# Replacements in a minibinder against superoxide dismutase

The target was superoxide dismutase.

Target sequence: MQLHHSKHHQTYVNNFNVAEEKLAEATAKGDVSTIINLAPALKFNGGGHINHSIFWQNLSPNGGEPSSDLLNAINQEFGGLESLKTQLSTATVAVQGSGWGWLGYNKAQKRLQIATCANQDPLQATTGLIPLFGIDVWEHAYYLQYKNVRPDYVKAIWKVANWKDISQRFSDASK

Starting binder sequence: QLMKELEELFEKGKKDYEEFDEEYLEAVFNGDEKEADKVYEEKKESFAKFLKEMFKLIKEMEEQ

In silico complex, binder last:
């Protein structure tokens, strides 16, 4: 599985780089039509790829519990793990339309923050926050065919949160 | 047992999603708007199916 993931990731990166080369060429030629059409597609596809790369790593049926350092930061900022879950879940459910709820790290202020992003906008490029844990509430969830599907979905995501991954991301971000 | 099914589901979901991303970007790069739209819709359907199955398995896990 890891070899296959590395191959697909490398192929995506190569295709993305070729598209960026075309953007650079269009910019040099003053090809305004190509610039207008290509740049937003790169941002949208890049954001979706980044967000879902984090999403897949953020999931585990055996994710454990937060590291002591992460739990201390959670306690300091939110008053406890259950309070974090409540605050992030509330913000995520309230996202208008499609988007994401995030637990992020503000490196400048050295603290955890909750933020929401519209559509597939990547957290770090949009807000400067380093992403730790993301809950995807983009339009895909409407296929679930349940009343109040978004709140139930968000509740389920916490059951499979990969605290090992989230804790590692916190450790890397807070160096 | 259910943990193994979830692990396999997550692995398949990730693989399928990344393959659609490759196809979508390639179609956009080639200027093939019809193919890009088709792949985008297939990606949405595949991810929705993944979420539905994940929700089902998590519910079953809670009942144990």
């Amino acid at each position: 599985m890891q070899l296959h993931h590395s191959k697909h990731h490398q192929t995506y990166v190569n295709n993305f780089n070729v598209a960026e080369e075309k953007l650079a060429e269009a910019t040099a030629k003053g090809d305004v039509s190509t610039i207008i059409n290509l740049a937003p597609a790169l941002k949208f596809n890049g954001g979706g790829h980044i967000n879902h790369s984090i999403f897949w790593q953020n999931l585990s049926p055996n994710g454990g519990e937060p590291s002591s350092d992460l739990l201390n930061a959670i306690n300091q900022e939110f008053g406890g793990l259950e309070s974090l879950k409540t605050q992030l879940s509330t913000a995520t459910v309230a996202v208008q339309g499609s988007g994401w709820g995030w637990l992020g790290y503000n490196k400048a202020q050295k603290r955890l923050q909750i933020a929401t992003c519209a559509n597939q906008d990547p957290l770090q490029a949009t807000t400067g926050l380093i992403p730790l844990f993301g809950i995807d509430v983009w339009e895909h969830a409407y296929y679930l065919q349940y009343k109040n599907v978004r709140p139930d979905y968000v509740k389920a995501i916490w059951k499979v949160a990969n605290w090992k991954d989230i804790s590692q991301r916190f450790s890397d971000a807070s160096k | 047992q259910l943990m193994k099914e979830l692990e396999e589901l997550f692995e398949k979901g990730k693989k399928d999603y990344e393959e659609f991303d490759e196809e979508y970007l390639e179609a956009v790069f080639n200027g093939d708007e019809k193919e890009a739209d088709k792949v985008y819709e297939e990606k949405k359907e595949s991810f929705a199916k993944f979420l539905k199955e994940m929700f089902k398995l998590i519910k079953e896990m809670e009942e144990q």

All structures and outcomes here were computed rather than measured, and real binding may differ.

## Trial 1: p.Phe10Tyr + p.Asp21Val

Grafting p.Phe10Tyr + p.Asp21Val onto the starting design greatly loosened its predicted grip on the target. In the binder's first helix, Phe10 had rested against target Leu59, Ser60, Pro61 and Val160, and Asp21 against target Tyr12. The variant could not be placed reliably on the target, and neither replacement could be blamed alone. The starting design remained the running best.

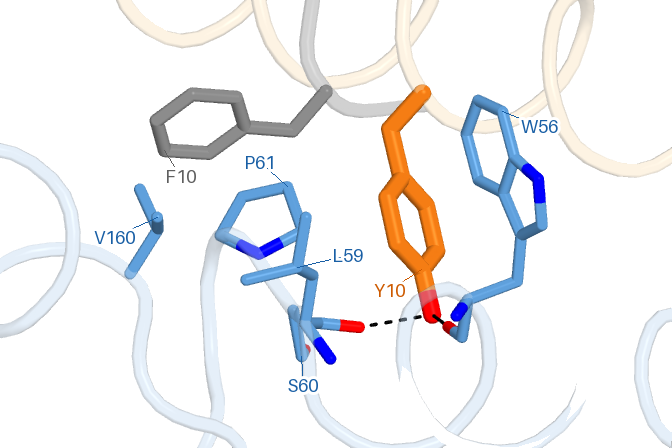
The p.Phe10Tyr site, with the old side chain in gray, the new one in orange, and target Trp56, Leu59, Ser60, Pro61 and Val160 in blue. Throughout, dashed lines are the polar contacts of just the one model drawn; a bond that most other predictions lack is treated as absent in the text.

## Trial 2: p.Leu51Asn

The p.Leu51Asn variant was predicted to be about as good a binder as the running best. Leu51, in the binder's second helix, had touched target Tyr153. Asparagine kept that contact and added a hydrogen bond to it, perhaps offsetting the loss of nonpolar surface. The replacement was not kept.

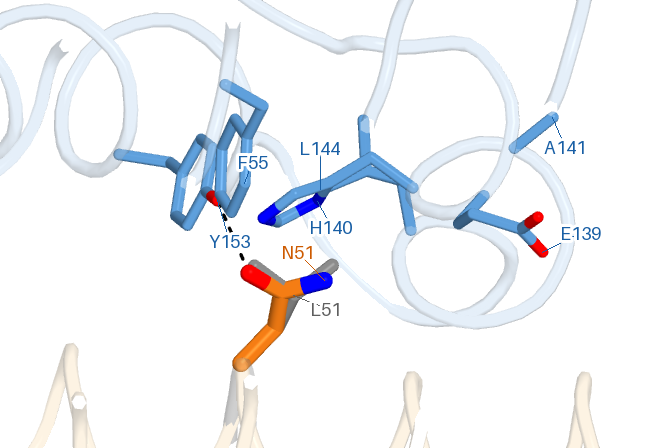
The p.Leu51Asn site with target Ala141, Leu144 and Tyr153.

## Trial 3: p.Phe55Met

When the binder took on p.Phe55Met, its modelled engagement with the target was enhanced. Phe55, in the binder's second helix, had lain against target Tyr146, Asp152, Tyr153 and Ala156, of which methionine retained only Asp152 and Tyr153. Elsewhere, binder Lys52 reached target Tyr143, while binder Phe29 lost target Val18 and Lys22.

A flexible side chain may have fitted better than a rigid ring, though the contacts alone did not explain the gain. This variant became the running best.

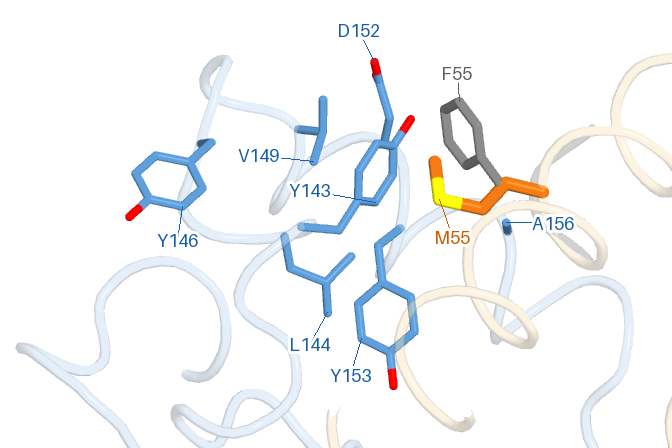
The p.Phe55Met site with target Tyr146, Asp152, Tyr153 and Ala156.

## Trial 4: p.Met3Glu

In the prediction, p.Met3Glu left the design an equally good binder. Near the start of the first helix, Met3 had leaned on target Pro61 and Asn62. Glutamate still met Pro61 and hydrogen-bonded to Asn62, and binder Phe29 regained target Lys22. The position seemed to tolerate a charge, but Met3 stayed.

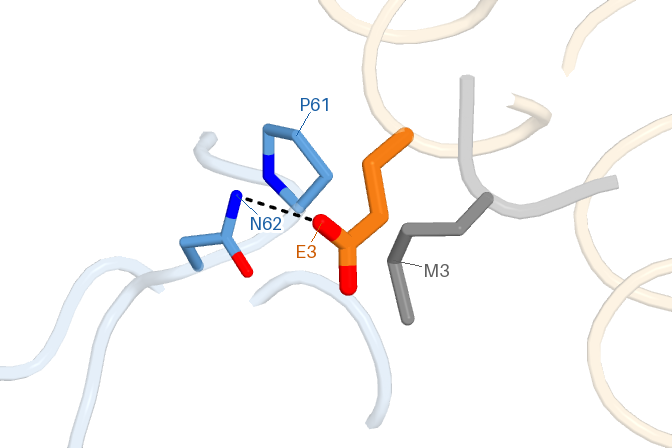
The p.Met3Glu site with target Pro61 and Asn62.

## Trial 5: p.Phe29Ile

Following p.Phe29Ile, the binder was predicted to bind more strongly. Phe29, late in the first helix, had contacted target Ala19, Leu38 and Leu42. Isoleucine instead settled along the target helix bearing Asn15, Val18, Ala19 and Lys22, with a backbone hydrogen bond to Lys22. Binder Glu33 also gained a hydrogen bond to target Asn37.

The smaller, branched side chain plausibly let this end of the binder sit more snugly. The replacement was carried forward alongside Met55.

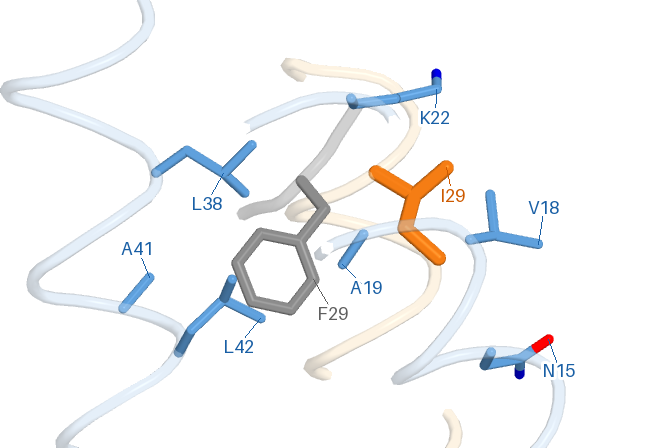
The p.Phe29Ile site with target Asn15, Val18, Ala19, Lys22, Leu38 and Leu42.

## Trial 6: p.Lys14Thr

The p.Lys14Thr variant was expected to bind far more weakly than the running best. Lys14, in the first helix, had lain against target Trp56, which threonine only grazed. The binder shifted, making some new contacts but losing others, including the hydrogen bond from its Tyr17 to target His52.

Lysine's long hydrocarbon stem can cover an aromatic ring, whereas threonine is short and less favorable in helices. Either difference may have mattered, and Lys14 stayed.

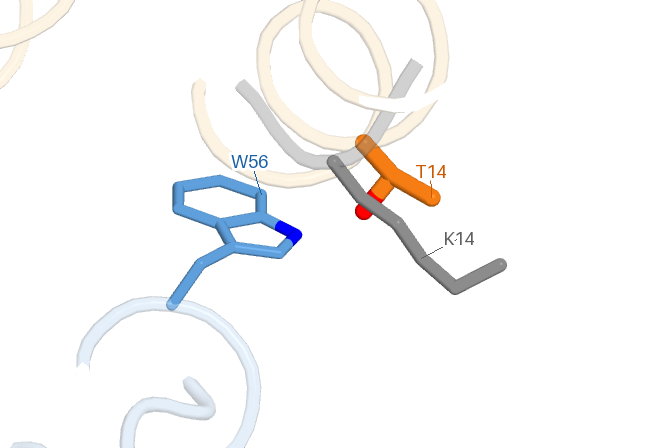
The p.Lys14Thr site with target Trp56, the old binder overlaid on the new pose.

## Trial 7: p.Glu22Thr

Introducing p.Glu22Thr into the running best left its computed grip essentially unchanged. Glutamate and threonine both touched target Thr11 from the first helix, suggesting that this contact needed no negative charge. The replacement was not adopted.

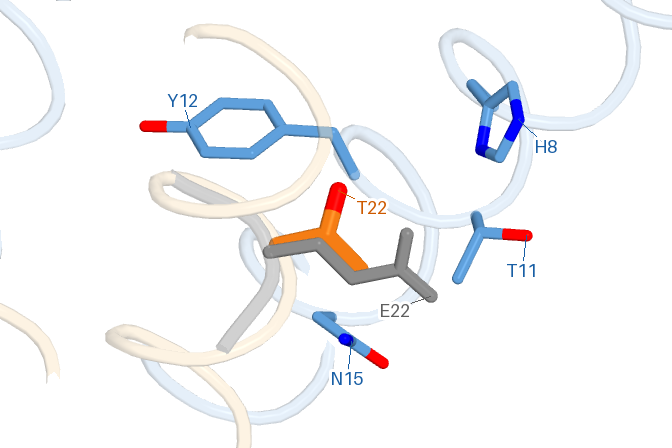
The p.Glu22Thr site with target His8, Thr11, Tyr12 and Asn15.

## Trial 8: p.Glu22His

The p.Glu22His variant was modelled as a worse binder than the running best. Histidine left target Thr11 for Tyr12 and Asn15, hydrogen-bonding to the latter. Meanwhile, binder Leu25 lost target Tyr12, and the hydrogen bonds from binder Asp21 to target His49 and from binder Glu33 to target Asn37 disappeared. The ring's new interactions apparently came at its neighbors' expense, and it was dropped.

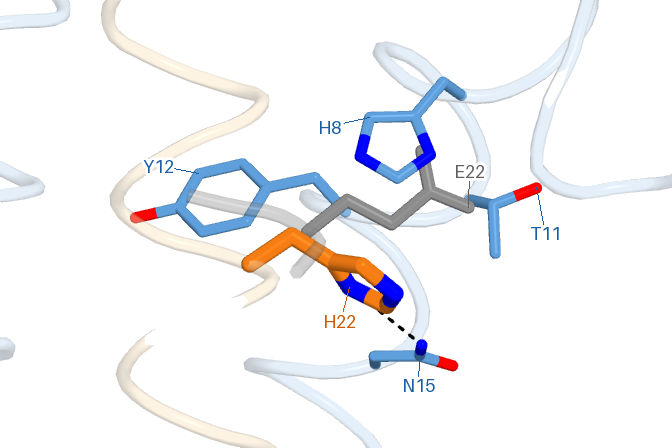
The p.Glu22His site with target His8, Thr11, Tyr12 and Asn15.

## Trial 9: p.Phe47Tyr + p.Glu62Leu

With p.Phe47Tyr + p.Glu62Leu, the binder's predicted engagement was severely impaired. In the second helix, Phe47 had nestled against target His52, Phe55 and Trp56, while Glu62 had formed a salt bridge with target Lys159. No dependable bound arrangement emerged for the variant. Leucine cannot form a salt bridge, but this trial could not separate that loss from the effect of tyrosine's hydroxyl. The pair was set aside.

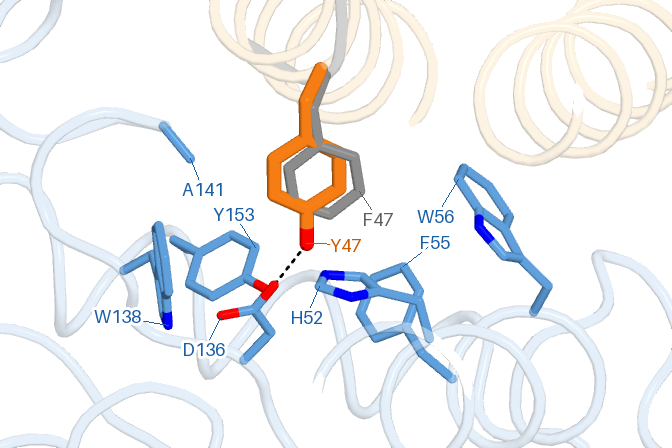
The p.Phe47Tyr site with target His52, Phe55, Trp56 and Asp136.

## Trial 10: p.Glu22Asn

The replacement p.Glu22Asn left predicted binding about equally good. Asparagine kept the contact with target Thr11, added Tyr12, and hydrogen-bonded to the backbone of target His8 and Tyr12. New hydrogen bonds need not bring a net gain, since polar groups give up bonds to water to form them. The running best kept Glu22.

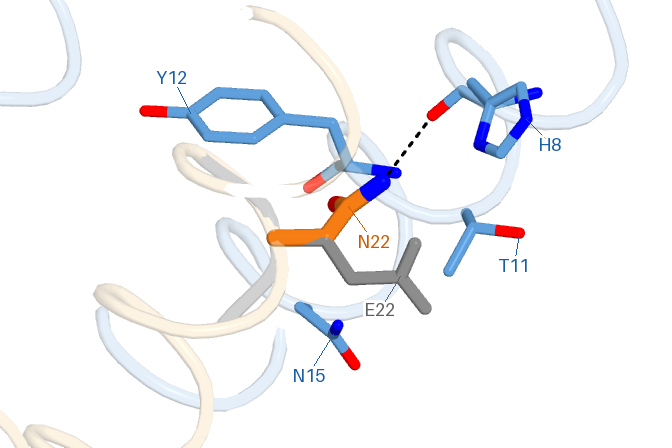
The p.Glu22Asn site with target His8, Thr11, Tyr12 and Asn15.

## Trial 11: p.Phe10Tyr + p.Ala48Tyr

After p.Phe10Tyr + p.Ala48Tyr, computed binding was much weaker. Binder Tyr10 held on to target Leu59, Ser60 and Pro61 but lost Val160. In the second helix, Ala48 had brushed target His140, whereas Tyr48 found no lasting partner.

Both variants containing Tyr10 had now fared badly, hinting that a hydroxyl suited this largely nonpolar patch poorly, although neither isolated it. Both replacements were discarded.

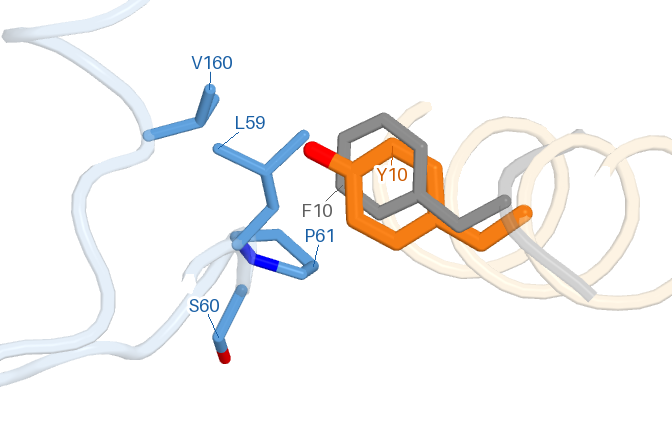
The p.Phe10Tyr site with target Leu59, Ser60, Pro61 and Val160.

## Trial 12: p.Lys14Arg

The p.Lys14Arg variant was expected to bind about as tightly as the running best. Arginine lay against target Trp56 as lysine had. Set beside the threonine result, this suggested that a long side chain, possibly helped by its positive charge, suited the tryptophan ring. Lys14 was retained.

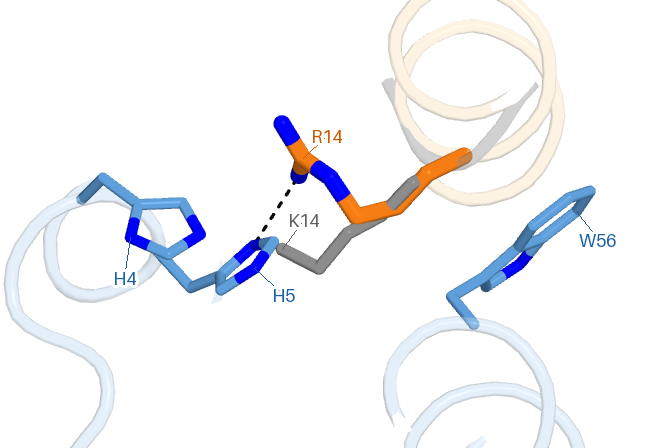
The p.Lys14Arg site with target His4, His5 and Trp56.

## Trial 13: p.Glu22Phe + p.Phe47Gln

Adding p.Glu22Phe + p.Phe47Gln to the running best sharply loosened its modelled grip. Binder Phe22 touched target Tyr12 as well as Thr11, but Gln47 gave up target His52 and Phe55 and only skimmed Trp56 and His140. Among other losses, binder Phe50 parted from target Phe55. Removing a ring from this aromatic cluster was a plausible cause, though Phe22 may have contributed. Neither replacement was kept.

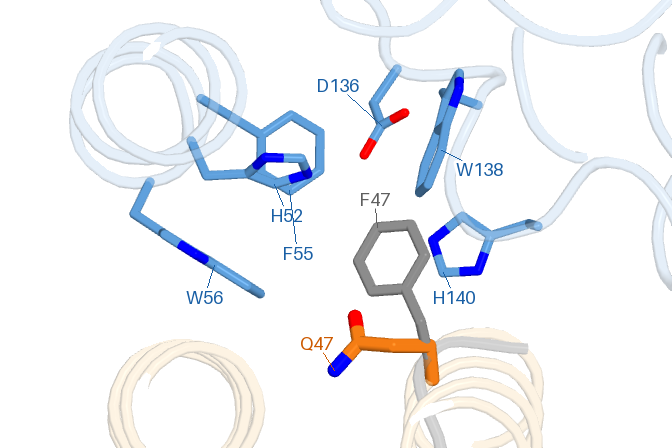
The p.Phe47Gln site with target His52, Phe55, Trp56 and His140.

## Trial 14: p.Lys44Glu + p.Glu62Asp

The p.Lys44Glu + p.Glu62Asp variant was, by prediction, as good a binder as the running best. In the second helix, Lys44 had touched target His140, while Glu44 contacted both His140 and Ala141, hydrogen-bonding to the former and to the latter's backbone. Binder Asp62 preserved the salt bridge to target Lys159 despite its shorter reach. The pair was not carried forward.

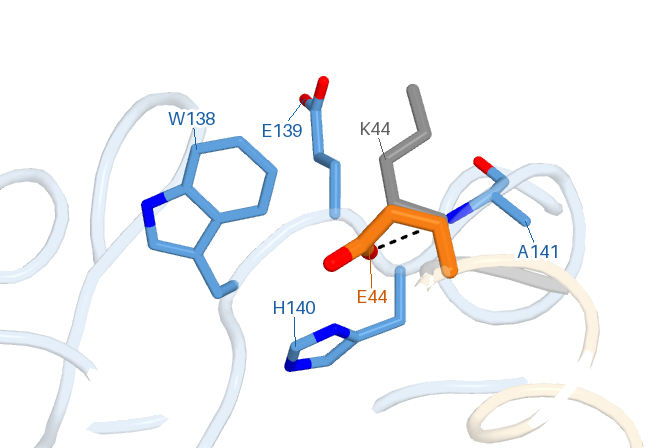
The p.Lys44Glu site with target Trp138, Glu139, His140 and Ala141.

## Trial 15: p.Asp21Ala + p.Glu35Lys

Once the binder took on p.Asp21Ala + p.Glu35Lys, its expected engagement was greatly impaired. Ala21 still touched target Tyr12 but could not reproduce aspartate's hydrogen bond to target His49. Position 35, in the second helix, had no persistent target contact before or after. Other contacts rearranged, with binder Lys43 gaining a salt bridge to target Glu139 and binder Phe47 losing target His52.

Losing the bond to His49 was a likely contributor, but an indirect effect of the charge reversal could not be excluded. The running best stood.

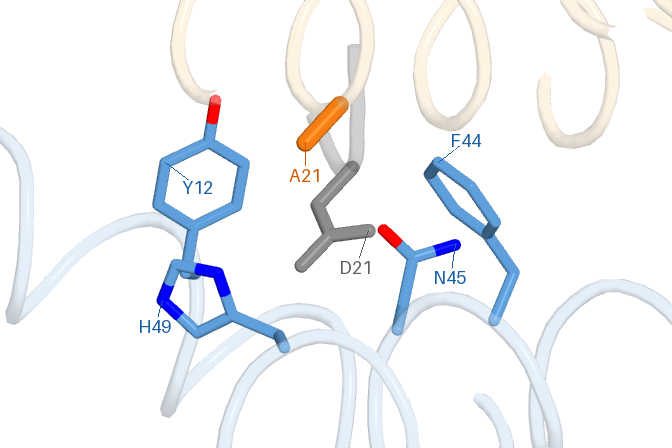
The p.Asp21Ala site with target Tyr12, Phe44, Asn45 and His49.

## Trial 16: p.Phe10Asp

The replacement p.Phe10Asp made the design a far weaker binder in the prediction. Where Phe10 had covered target Leu59, Ser60, Pro61 and Val160, the variant gave no trustworthy placement. A short, charged side chain was presumably unable to fill that patch and costly to bury there. Phe10 stayed.

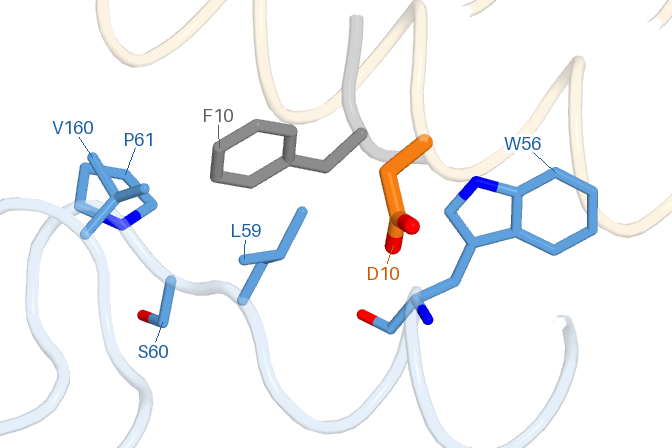
The p.Phe10Asp site with target Leu59, Ser60, Pro61 and Val160.

## Trial 17: p.Tyr17Gln

Following p.Tyr17Gln, the binder was computed to bind about as strongly as before. Tyr17, in the first helix, had contacted target His52 and Trp56 and hydrogen-bonded to His52. Glutamine kept only Trp56, while binder Ile29 lost target Val18 and binder Glu33 lost its bond to target Asn37. The contacts did not explain why these losses were tolerated. The replacement was not adopted.

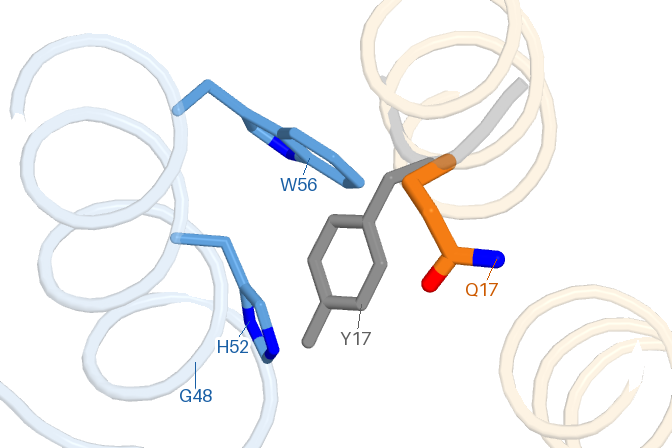
The p.Tyr17Gln site with target Gly48, His52 and Trp56.

## Trial 18: p.Tyr40Phe + p.Phe47Tyr

The p.Tyr40Phe + p.Phe47Tyr variant was expected to bind more tightly than the running best. In the second helix, Phe40 kept the contact with target Phe44 and added Trp138. Binder Tyr47 retained target His52, Phe55 and Trp56, reached Asp136, His140 and Ala141, and hydrogen-bonded to Asp136. Binder Met55 gained target Ala156, while binder Phe50 lost target Phe55.

Tyrosine seemed to preserve the aromatic packing while supplying a partner for the target's carboxylate, but neither replacement could be credited alone. Its presence here suggested that the setback in trial 9 arose from Leu62, or that Tyr47 needed Phe40. Both replacements were kept.

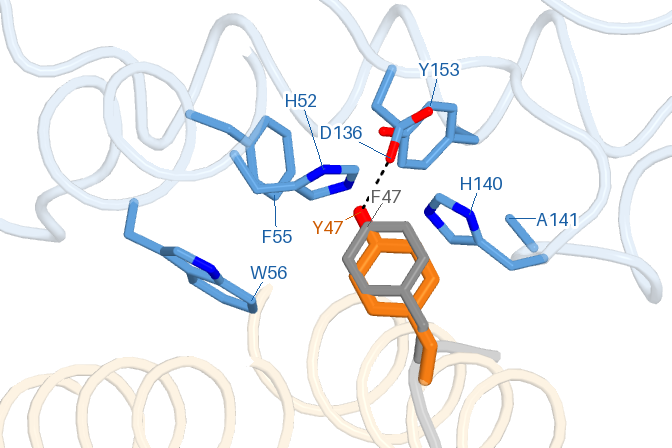
The p.Phe47Tyr site with target His52, Phe55, Trp56, Asp136, His140 and Ala141.

## The final design

The best design overall carried p.Phe29Ile + p.Tyr40Phe + p.Phe47Tyr + p.Phe55Met. It was predicted to bind far better than the starting design, and its interface was modelled with confidence.

Final binder sequence: QLMKELEELFEKGKKDYEEFDEEYLEAVINGDEKEADKVFEEKKESYAKFLKEMMKLIKEMEEQ

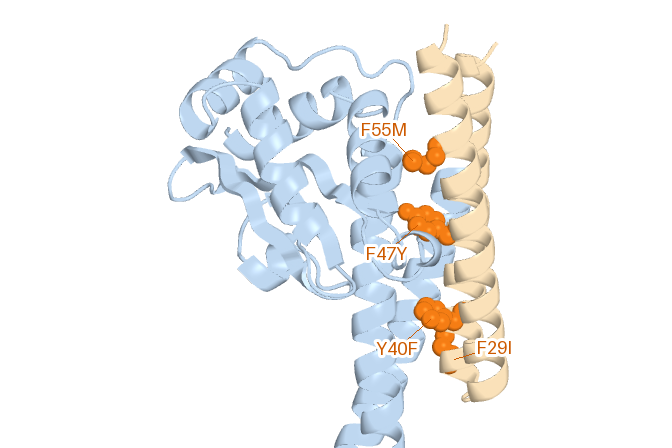
The whole final complex, with the target in pale blue, the binder in pale orange and the side chains that differ from the start as orange spheres.

## What this target wanted from a binder

Along the binder's first helix, the predictions favored phenylalanine at position 10 against target Leu59, Pro61 and Val160, and a long lysine or arginine at 14 against target Trp56. Isoleucine was preferred to phenylalanine at 29. Aspartate at 21, bonded to target His49, appeared worth keeping, though it was only ever replaced alongside another residue.

Along the second helix, they favored phenylalanine at 40 together with tyrosine at 47, which joined the target's aromatic cluster and reached its Asp136. Methionine was preferred to phenylalanine at 55, and an acidic residue at 62 maintained the salt bridge to target Lys159.

Binder positions 3, 17, 44 and 51 accepted the polar replacements tried without predicted benefit, and position 22 accepted threonine or asparagine. The predictions argued directly against Asp10, Thr14 and, less severely, His22 in the binder. On the weaker evidence of paired replacements, they also cautioned against tyrosine at 10, removing the ring at 47, and giving up the acid at 21 or 62.